# Designing a minibinder for a DUF3617 family protein

The target is a DUF3617 family protein from Vibrionaceae.

Target sequence: MTGLINKSVFTALILTSSHLHADSYDFKSGLWENSSTVEIIEIDAPPEVEKMMRSTFKKRMETETECYKSFASFLELDADQEFECKREIKRISASKVELEESCTGTDLTSKTVGEINLNGKTSTSTSTSEFETTFSDVLIKIKLKVVANGKYIGACN

Starting binder: GKEELMEYSKKLATEVSKDFNGKLYKNAGNFNSKKVLAAIKQWVKDVFVLPELMKPLTKEEFDAVPEEVSQ

Backbone model:
Amino acid sequence: MTGLINKSVFTALILTSSHLHADSYDFKSGLWENSSTVEIIEIDAPPEVEKMMRSTFKKRMETETECYKSFASFLELDADQEFECKREIKRISASKVELEESCTGTDLTSKTVGEINLNGKTSTSTSTSEFETTFSDVLIKIKLKVVANGKYIGACN
Amino acid sequence: GKEELMEYSKKLATEVSKDFNGKLYKNAGNFNSKKVLAAIKQWVKDVFVLPELMKPLTKEEFDAVPEEVSQ
Repeated sequence: MTGLINKSVFTALILTSSHLHADSYDFKSGLWENSSTVEIIEIDAPPEVEKMMRSTFKKRMETETECYKSFASFLELDADQEFECKREIKRISASKVELEESCTGTDLTSKTVGEINLNGKTSTSTSTSEFETTFSDVLIKIKLKVVANGKYIGACN
Repeated sequence: GKEELMEYSKKLATEVSKDFNGKLYKNAGNFNSKKVLAAIKQWVKDVFVLPELMKPLTKEEFDAVPEEVSQ
């Protein structure tokens, strides 16, 4: 330290420390490739309706790409006027987030419990969602399990 | 006739399956919950109507419709 402008550089050290993990999460912003599988855990519906639900449901994995400016943008709820959702995000660590959510709309409610694990350029998550809806005075309940995986594949365009 | 009803029912179930599964897998893993809710709501409406449209079918014919769609 040859006595120059290092007093001003203390701000840079503070900024460097603050900016090492400014987003508080082990998540690299950019273009991600995501995939998921969905499993029906439970259907409570009239037998013919359940048959059609199971038959029109496909247990498959698809990949999608999406640009995320931050982990917060990964968790943003879509703008939609029909449903109101209350989402609680609990940060367990830089690498682990727990999610609880309840949503309501006309004749449809849901509750979701989920967990997201982050490892810089990769992510995994699991969640369980319960849906309740009434159609033609019949109460229908659906429980789904989702397992998702993501990986960073580059910068956003 | 019945044969036309079977073909129409299969076509409709195929469209329901494509629409629902496309929306579900695109949104469920990213916690796009409002889009998942919209997909579930439409799916329930669609699959609830299908058995009613298929009332003229025998049980055996009805059971065959979902199986072909799932392929």

Every structure and outcome here is computed, and none has been measured in an experiment.

## The first helix, the central loop and their surroundings

Does p.Asn21Gln/p.Lys26Val/p.Ser33Val/p.Lys41Ile favour predicted binding or disfavour it?

Prediction: Disfavours it, heavily. In the starting binder, Asn21 hydrogen-bonds to the backbone of target Thr56 and Lys58, and Lys26 rests against target Glu64. Binder Ser33 hydrogen-bonds to target Arg87 and Glu101, while binder Lys41 pairs with target Glu82. The candidate cannot be placed reliably on the target, so its contacts are unknown, and no single change can be blamed. The starting design remains the incumbent.

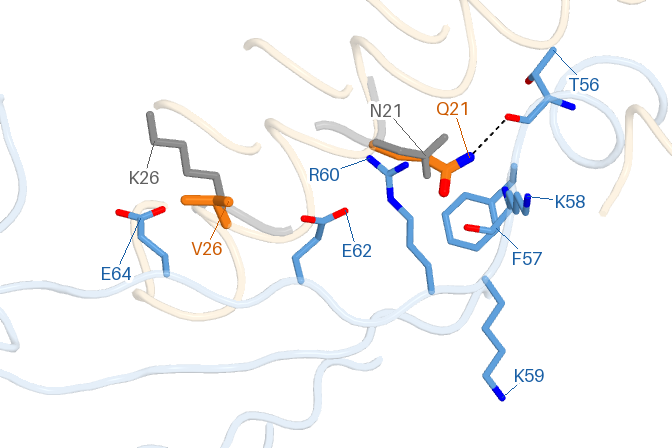
The p.Asn21Gln/p.Lys26Val changes, with old side chains in gray, new ones in orange, and target residues including Thr56, Lys58 and Glu64 in blue. In every panel, a dashed line is a polar contact in that particular model; a bond that most other predictions lack is treated as absent in the text.

Is this binder improved by p.Phe31Lys?

Prediction: It appears not; modelled binding worsens sharply. Phe31, in the binder's central loop, lies against target Leu99, Ile116, Ser125 and Ser127, and its backbone hydrogen-bonds to target Arg87. Lysine instead forms a salt bridge with target Glu66, and the binder shifts position. This partly hydrophobic patch probably cannot accommodate a charge.

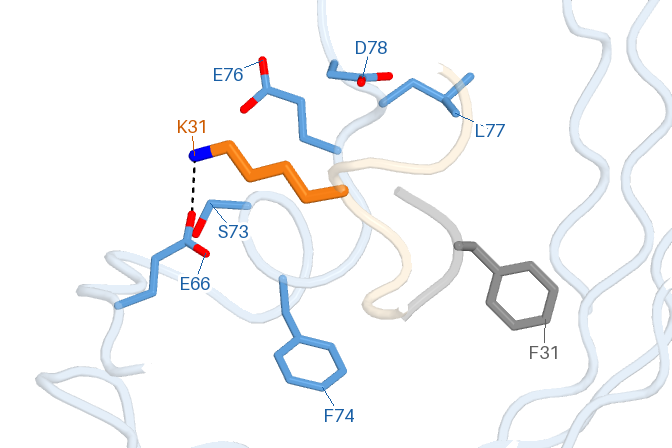
The p.Phe31Lys change near target Glu66, Phe74 and Asp78, with the old binder laid onto the new pose.

Would the p.Asp19Lys/p.Gly22Asn/p.Phe31Met/p.Ser70Ala candidate be preferred over the incumbent for engaging the target?

Prediction: Yes, it is expected to bind better, and it becomes the incumbent. Binder Met31 keeps the backbone bond to target Arg87 and sits against target Phe74 and Ile116, a setting that plausibly suits its flexible, nonpolar side chain. Binder positions 19, 22 and 70 have little or no target contact before or after. All four changes carry forward, though none can be credited alone.

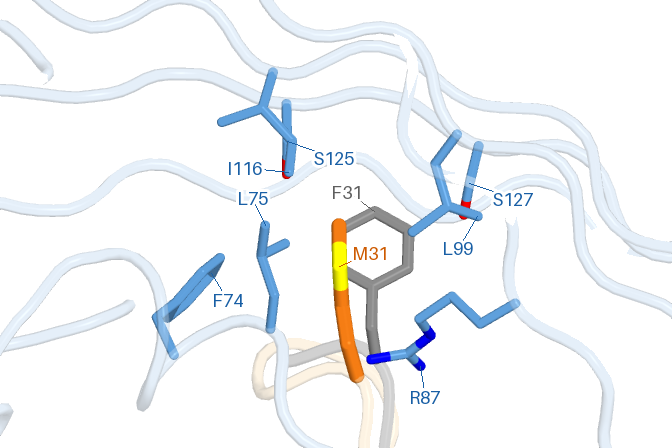
The p.Phe31Met change among target Phe74, Arg87, Leu99 and Ile116.

Does p.Tyr8Lys raise, lower or preserve predicted binding?

Prediction: Preserves it, more or less. Neither tyrosine nor lysine at this position in the binder's first helix makes lasting contact with the target, which probably explains why such different side chains fare alike. The incumbent keeps Tyr8.

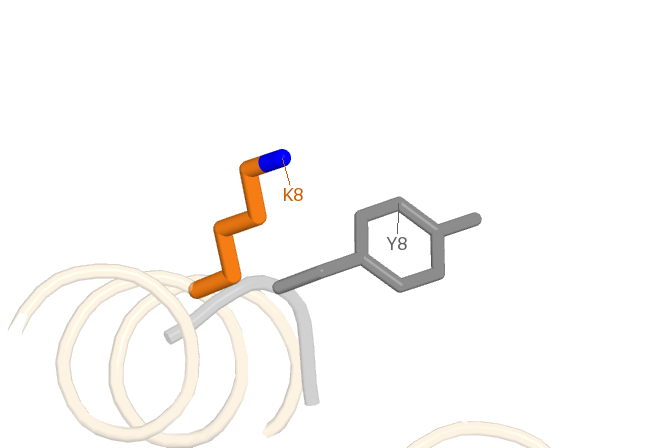
The p.Tyr8Lys change, with no target residue near enough to be drawn.

## The second helix

True or false: p.Ala38Lys makes this a weaker binder in the model?

Prediction: False, it is modelled as a stronger binder and becomes the incumbent. Binder Ala38 only grazes target Phe83. Lysine lies against that ring and forms a salt bridge with target Asp80, so both its long hydrocarbon stem and its charged tip may help. Farther away, binder Asp63 gains a salt bridge with target Lys51.

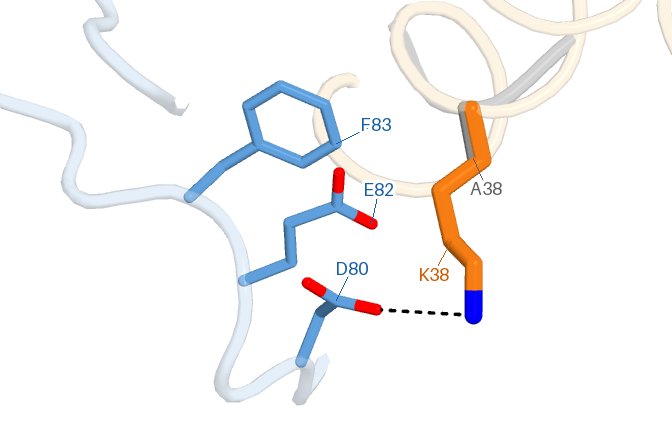
The p.Ala38Lys change beside target Asp80, Glu82 and Phe83.

Statement: p.Lys34Arg would impair modelled recognition of the target. True?

Prediction: True, recognition is expected to suffer, so lysine stays. Binder Lys34 hydrogen-bonds to the backbone of target Asp80 and Phe83 while nestling among target Asp78, Asp80, Phe83 and Cys85. Arginine retains those bonds and adds one to the backbone of target Asp78, but loses the packing against Phe83. Its broader tip may fit less well despite carrying the same charge.

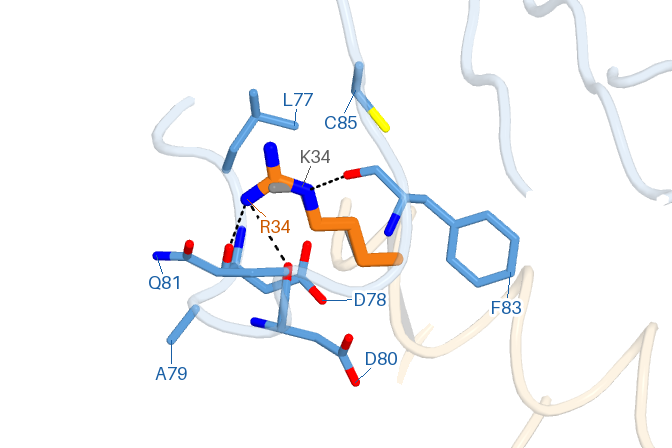
The p.Lys34Arg change among target Asp78, Asp80, Phe83 and Cys85.

Does p.Trp43Met favour predicted binding or disfavour it?

Prediction: Disfavours it, by a wide margin. Binder Trp43 presses against target Met53 and Ile142 and hydrogen-bonds to target Thr56. Methionine touches target Met53, Thr56 and Phe57, but gives up the Ile142 contact and the hydrogen bond. The site seems to reward tryptophan's combination of a broad ring and a hydrogen-bond donor.

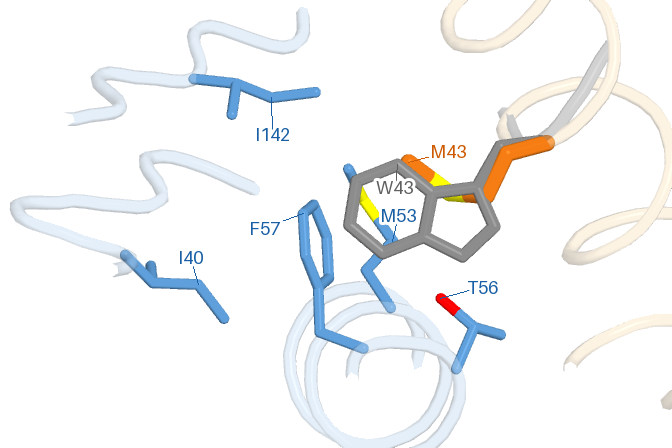
The p.Trp43Met change with target Met53, Thr56, Phe57 and Ile142.

Is this binder improved by p.Lys38Ser?

Prediction: It appears not; computed binding worsens. Serine loses the salt bridge to target Asp80 and only brushes target Phe83, much as the original alanine does. With both short side chains trailing lysine, reach and positive charge look useful here, and the incumbent keeps Lys38.

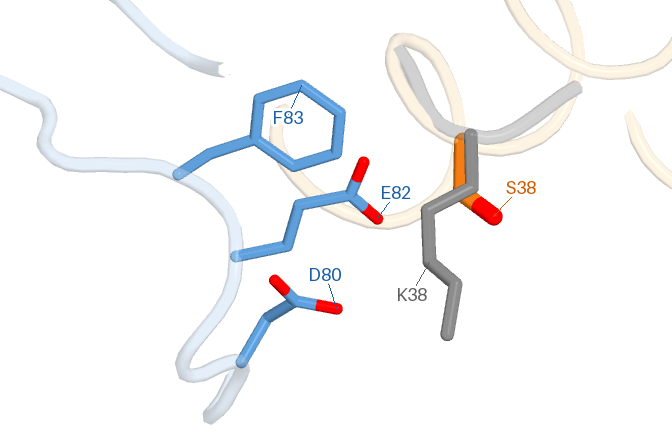
The p.Lys38Ser change next to target Asp80, Glu82 and Phe83.

Would the p.Phe48Tyr candidate be preferred over the incumbent for engaging the target?

Prediction: No, the incumbent is expected to bind better. Binder Phe48 sits among target Val49, Phe135, Ser136, Val138 and Ile140. Tyrosine keeps these neighbours except Val138, and its hydroxyl gains no hydrogen bond to the target. Placing an unpaired polar group in such greasy surroundings is a likely cost.

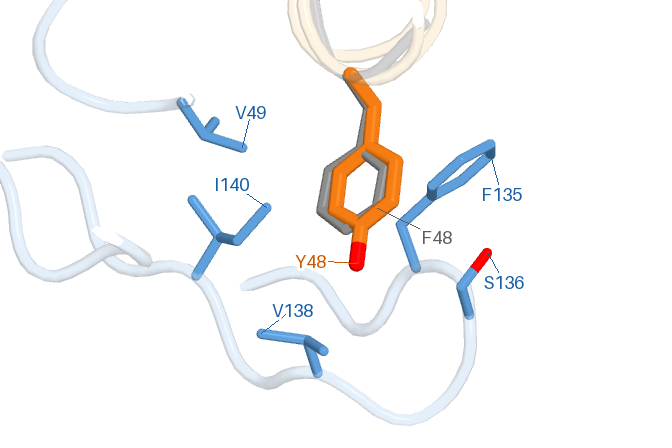
The p.Phe48Tyr change among target Val49, Phe135, Val138 and Ile140.

## Around the central loop

Does p.Asn21Ser raise, lower or preserve predicted binding?

Prediction: Lowers it, greatly. Binder Asn21 hydrogen-bonds to the backbone of target Thr56 and Lys58 and lies against target Phe57 and Lys58. Serine trades all of this for a contact with target Arg60. Backbone groups have little freedom to move toward a shorter partner, so the length and geometry of asparagine's amide probably matter.

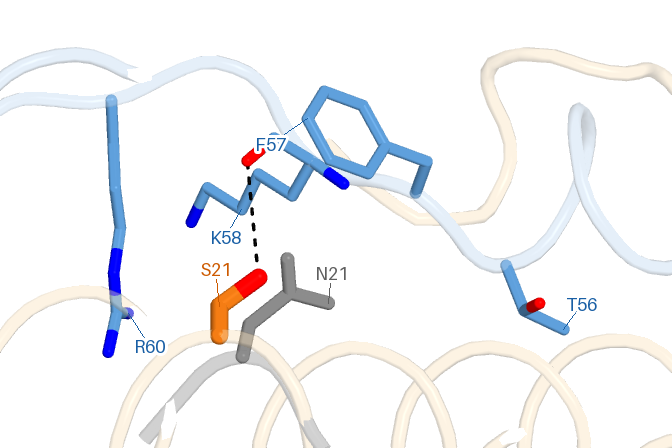
The p.Asn21Ser change beside target Thr56, Phe57, Lys58 and Arg60.

True or false: p.Ala28Thr makes this a weaker binder in the model?

Prediction: True, computed binding weakens. Binder Ala28 touches target Val146. Threonine keeps that contact, reaches target Val38 and hydrogen-bonds to target Ser36. Nearby, however, binder Asn32 and Ser33 lose contacts with target Asp78. The branched side chain may nudge the loop enough to outweigh its local gains.

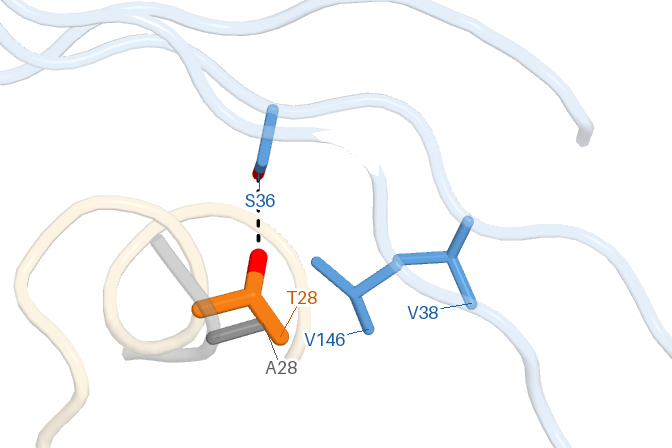
The p.Ala28Thr change with target Ser36, Val38 and Val146.

Statement: p.Asn32Lys would impair modelled recognition of the target. True?

Prediction: True, poorer recognition is expected. Like asparagine, lysine rests against target Asp78, and it adds a salt bridge with target Glu66, so the local contacts do not explain the decline. Elsewhere, binder Asp63 and Pro66 lose their contacts with target Lys51, which may contribute.

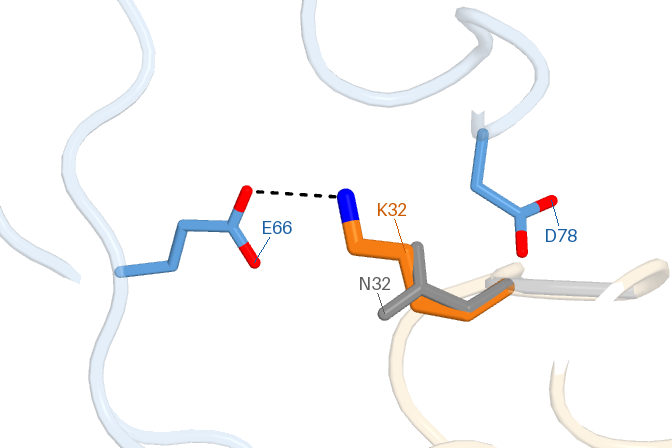
The p.Asn32Lys change near target Glu66 and Asp78.

Does p.Lys34Phe favour predicted binding or disfavour it?

Prediction: Disfavours it. The ring keeps lysine's neighbours and also touches target Leu77 and Ala79, but it cannot hydrogen-bond to the backbone of target Asp80 and Phe83. Backbone bonds from binder positions 33 to 35 to target Asp78 disappear too. Together with the arginine result, this suggests a site suited to a slender hydrogen-bond donor.

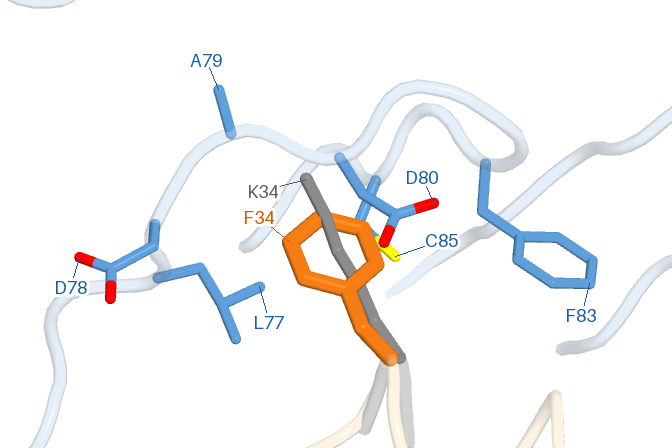
The p.Lys34Phe change among target Leu77, Asp78, Asp80 and Phe83.

## The second and third helices

Is this binder improved by p.Pro51Leu?

Prediction: It appears so; modelled binding strengthens, and the candidate becomes the incumbent. Proline and leucine both touch target Glu48, Val49 and Met52, so new partners at this position do not explain the gain. Leucine may fill the space better, or steady the binder's second helix by supplying the backbone hydrogen-bond donor that proline lacks.

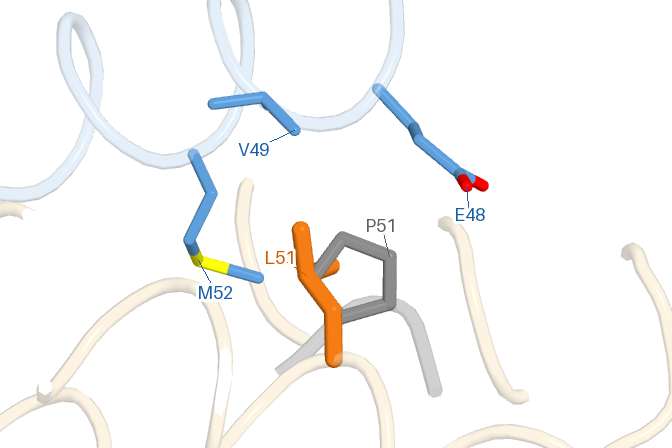
The p.Pro51Leu change against target Glu48, Val49 and Met52.

Would the p.Lys41Glu candidate be preferred over the incumbent for engaging the target?

Prediction: No; neither is expected to bind clearly better, so lysine stays. Binder Lys41 forms a salt bridge with target Glu82 and a hydrogen bond to the backbone of target Thr106. Glutamate loses both and puts a like charge near Glu82. The contacts do not explain this tolerance; perhaps water screens the charges.

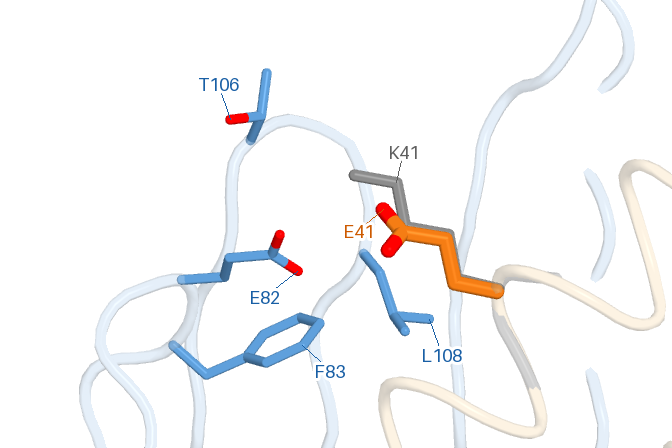
The p.Lys41Glu change near target Glu82 and Thr106.

Does p.Val47Leu raise, lower or preserve predicted binding?

Prediction: Roughly preserves it. Binder Val47 touches target Val49, Met52 and Met53, whereas leucine touches only the methionines. Their flexible side chains can probably adjust to either hydrophobic shape. The incumbent keeps valine.

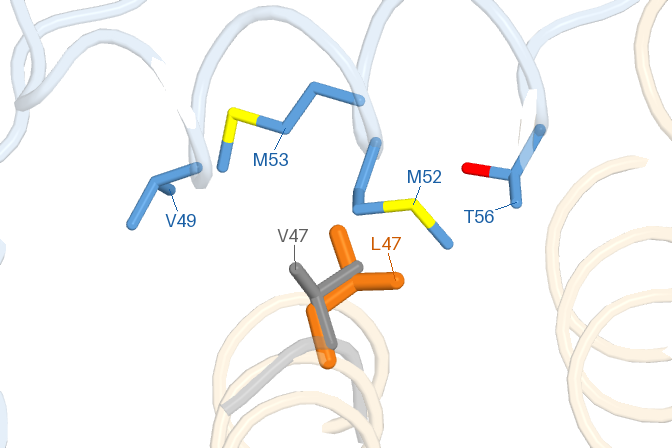
The p.Val47Leu change beside target Val49, Met52 and Met53.

True or false: p.Pro66Glu makes this a weaker binder in the model?

Prediction: False; computed binding barely shifts. In the binder's third helix, glutamate keeps proline's contacts with target Lys51 and Met52 and adds a salt bridge to that lysine. The pairing may only repay the cost of displacing water from the charges. The change is not carried forward.

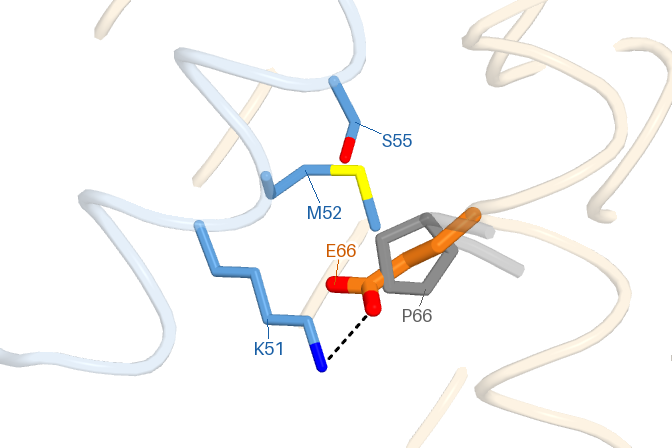
The p.Pro66Glu change with target Lys51, Met52 and Ser55.

## The whole interface

The best design is p.Asp19Lys/p.Gly22Asn/p.Phe31Met/p.Ala38Lys/p.Pro51Leu/p.Ser70Ala. It is predicted to bind far better than the starting binder, with a confidently modelled interface.

Final binder: GKEELMEYSKKLATEVSKKFNNKLYKNAGNMNSKKVLKAIKQWVKDVFVLLELMKPLTKEEFDAVPEEVAQ

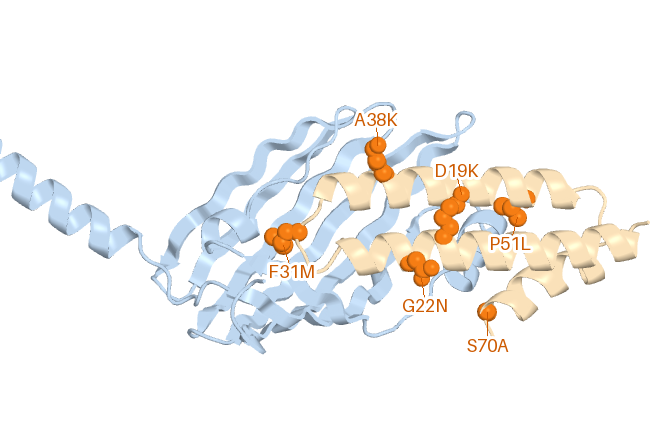
The final complex, with the target in pale blue, the binder in pale orange, and side chains that differ from the start as orange spheres.

What does this target want from a binder?

The predictions favour nonpolar side chains on the target's hydrophobic patches. These include binder Trp43 against target Met53 and Ile142, with a hydrogen bond to target Thr56, and binder Phe48, without an added hydroxyl, near target Phe135 and Val138. Leucine is preferred to proline at binder position 51. Binder position 31 suits methionine or phenylalanine, while lysine there is very costly.

Among the binder's polar residues, they favour Asn21 and Lys34, which both grip the target's backbone, and Lys38, which reaches target Asp80 and Phe83. The binder's loop does better with Ala28 and Asn32 left in place. Binder positions 8, 41, 47 and 66 each tolerate the one replacement tested there alone.

The predictions argue against shortening the side chain at binder position 21 or 38, removing the ring at 43, or adding bulk at 28 or 34. They also caution against valuing an extra hydrogen bond or salt bridge for its own sake, since several candidates gain one and fare no better, or worse.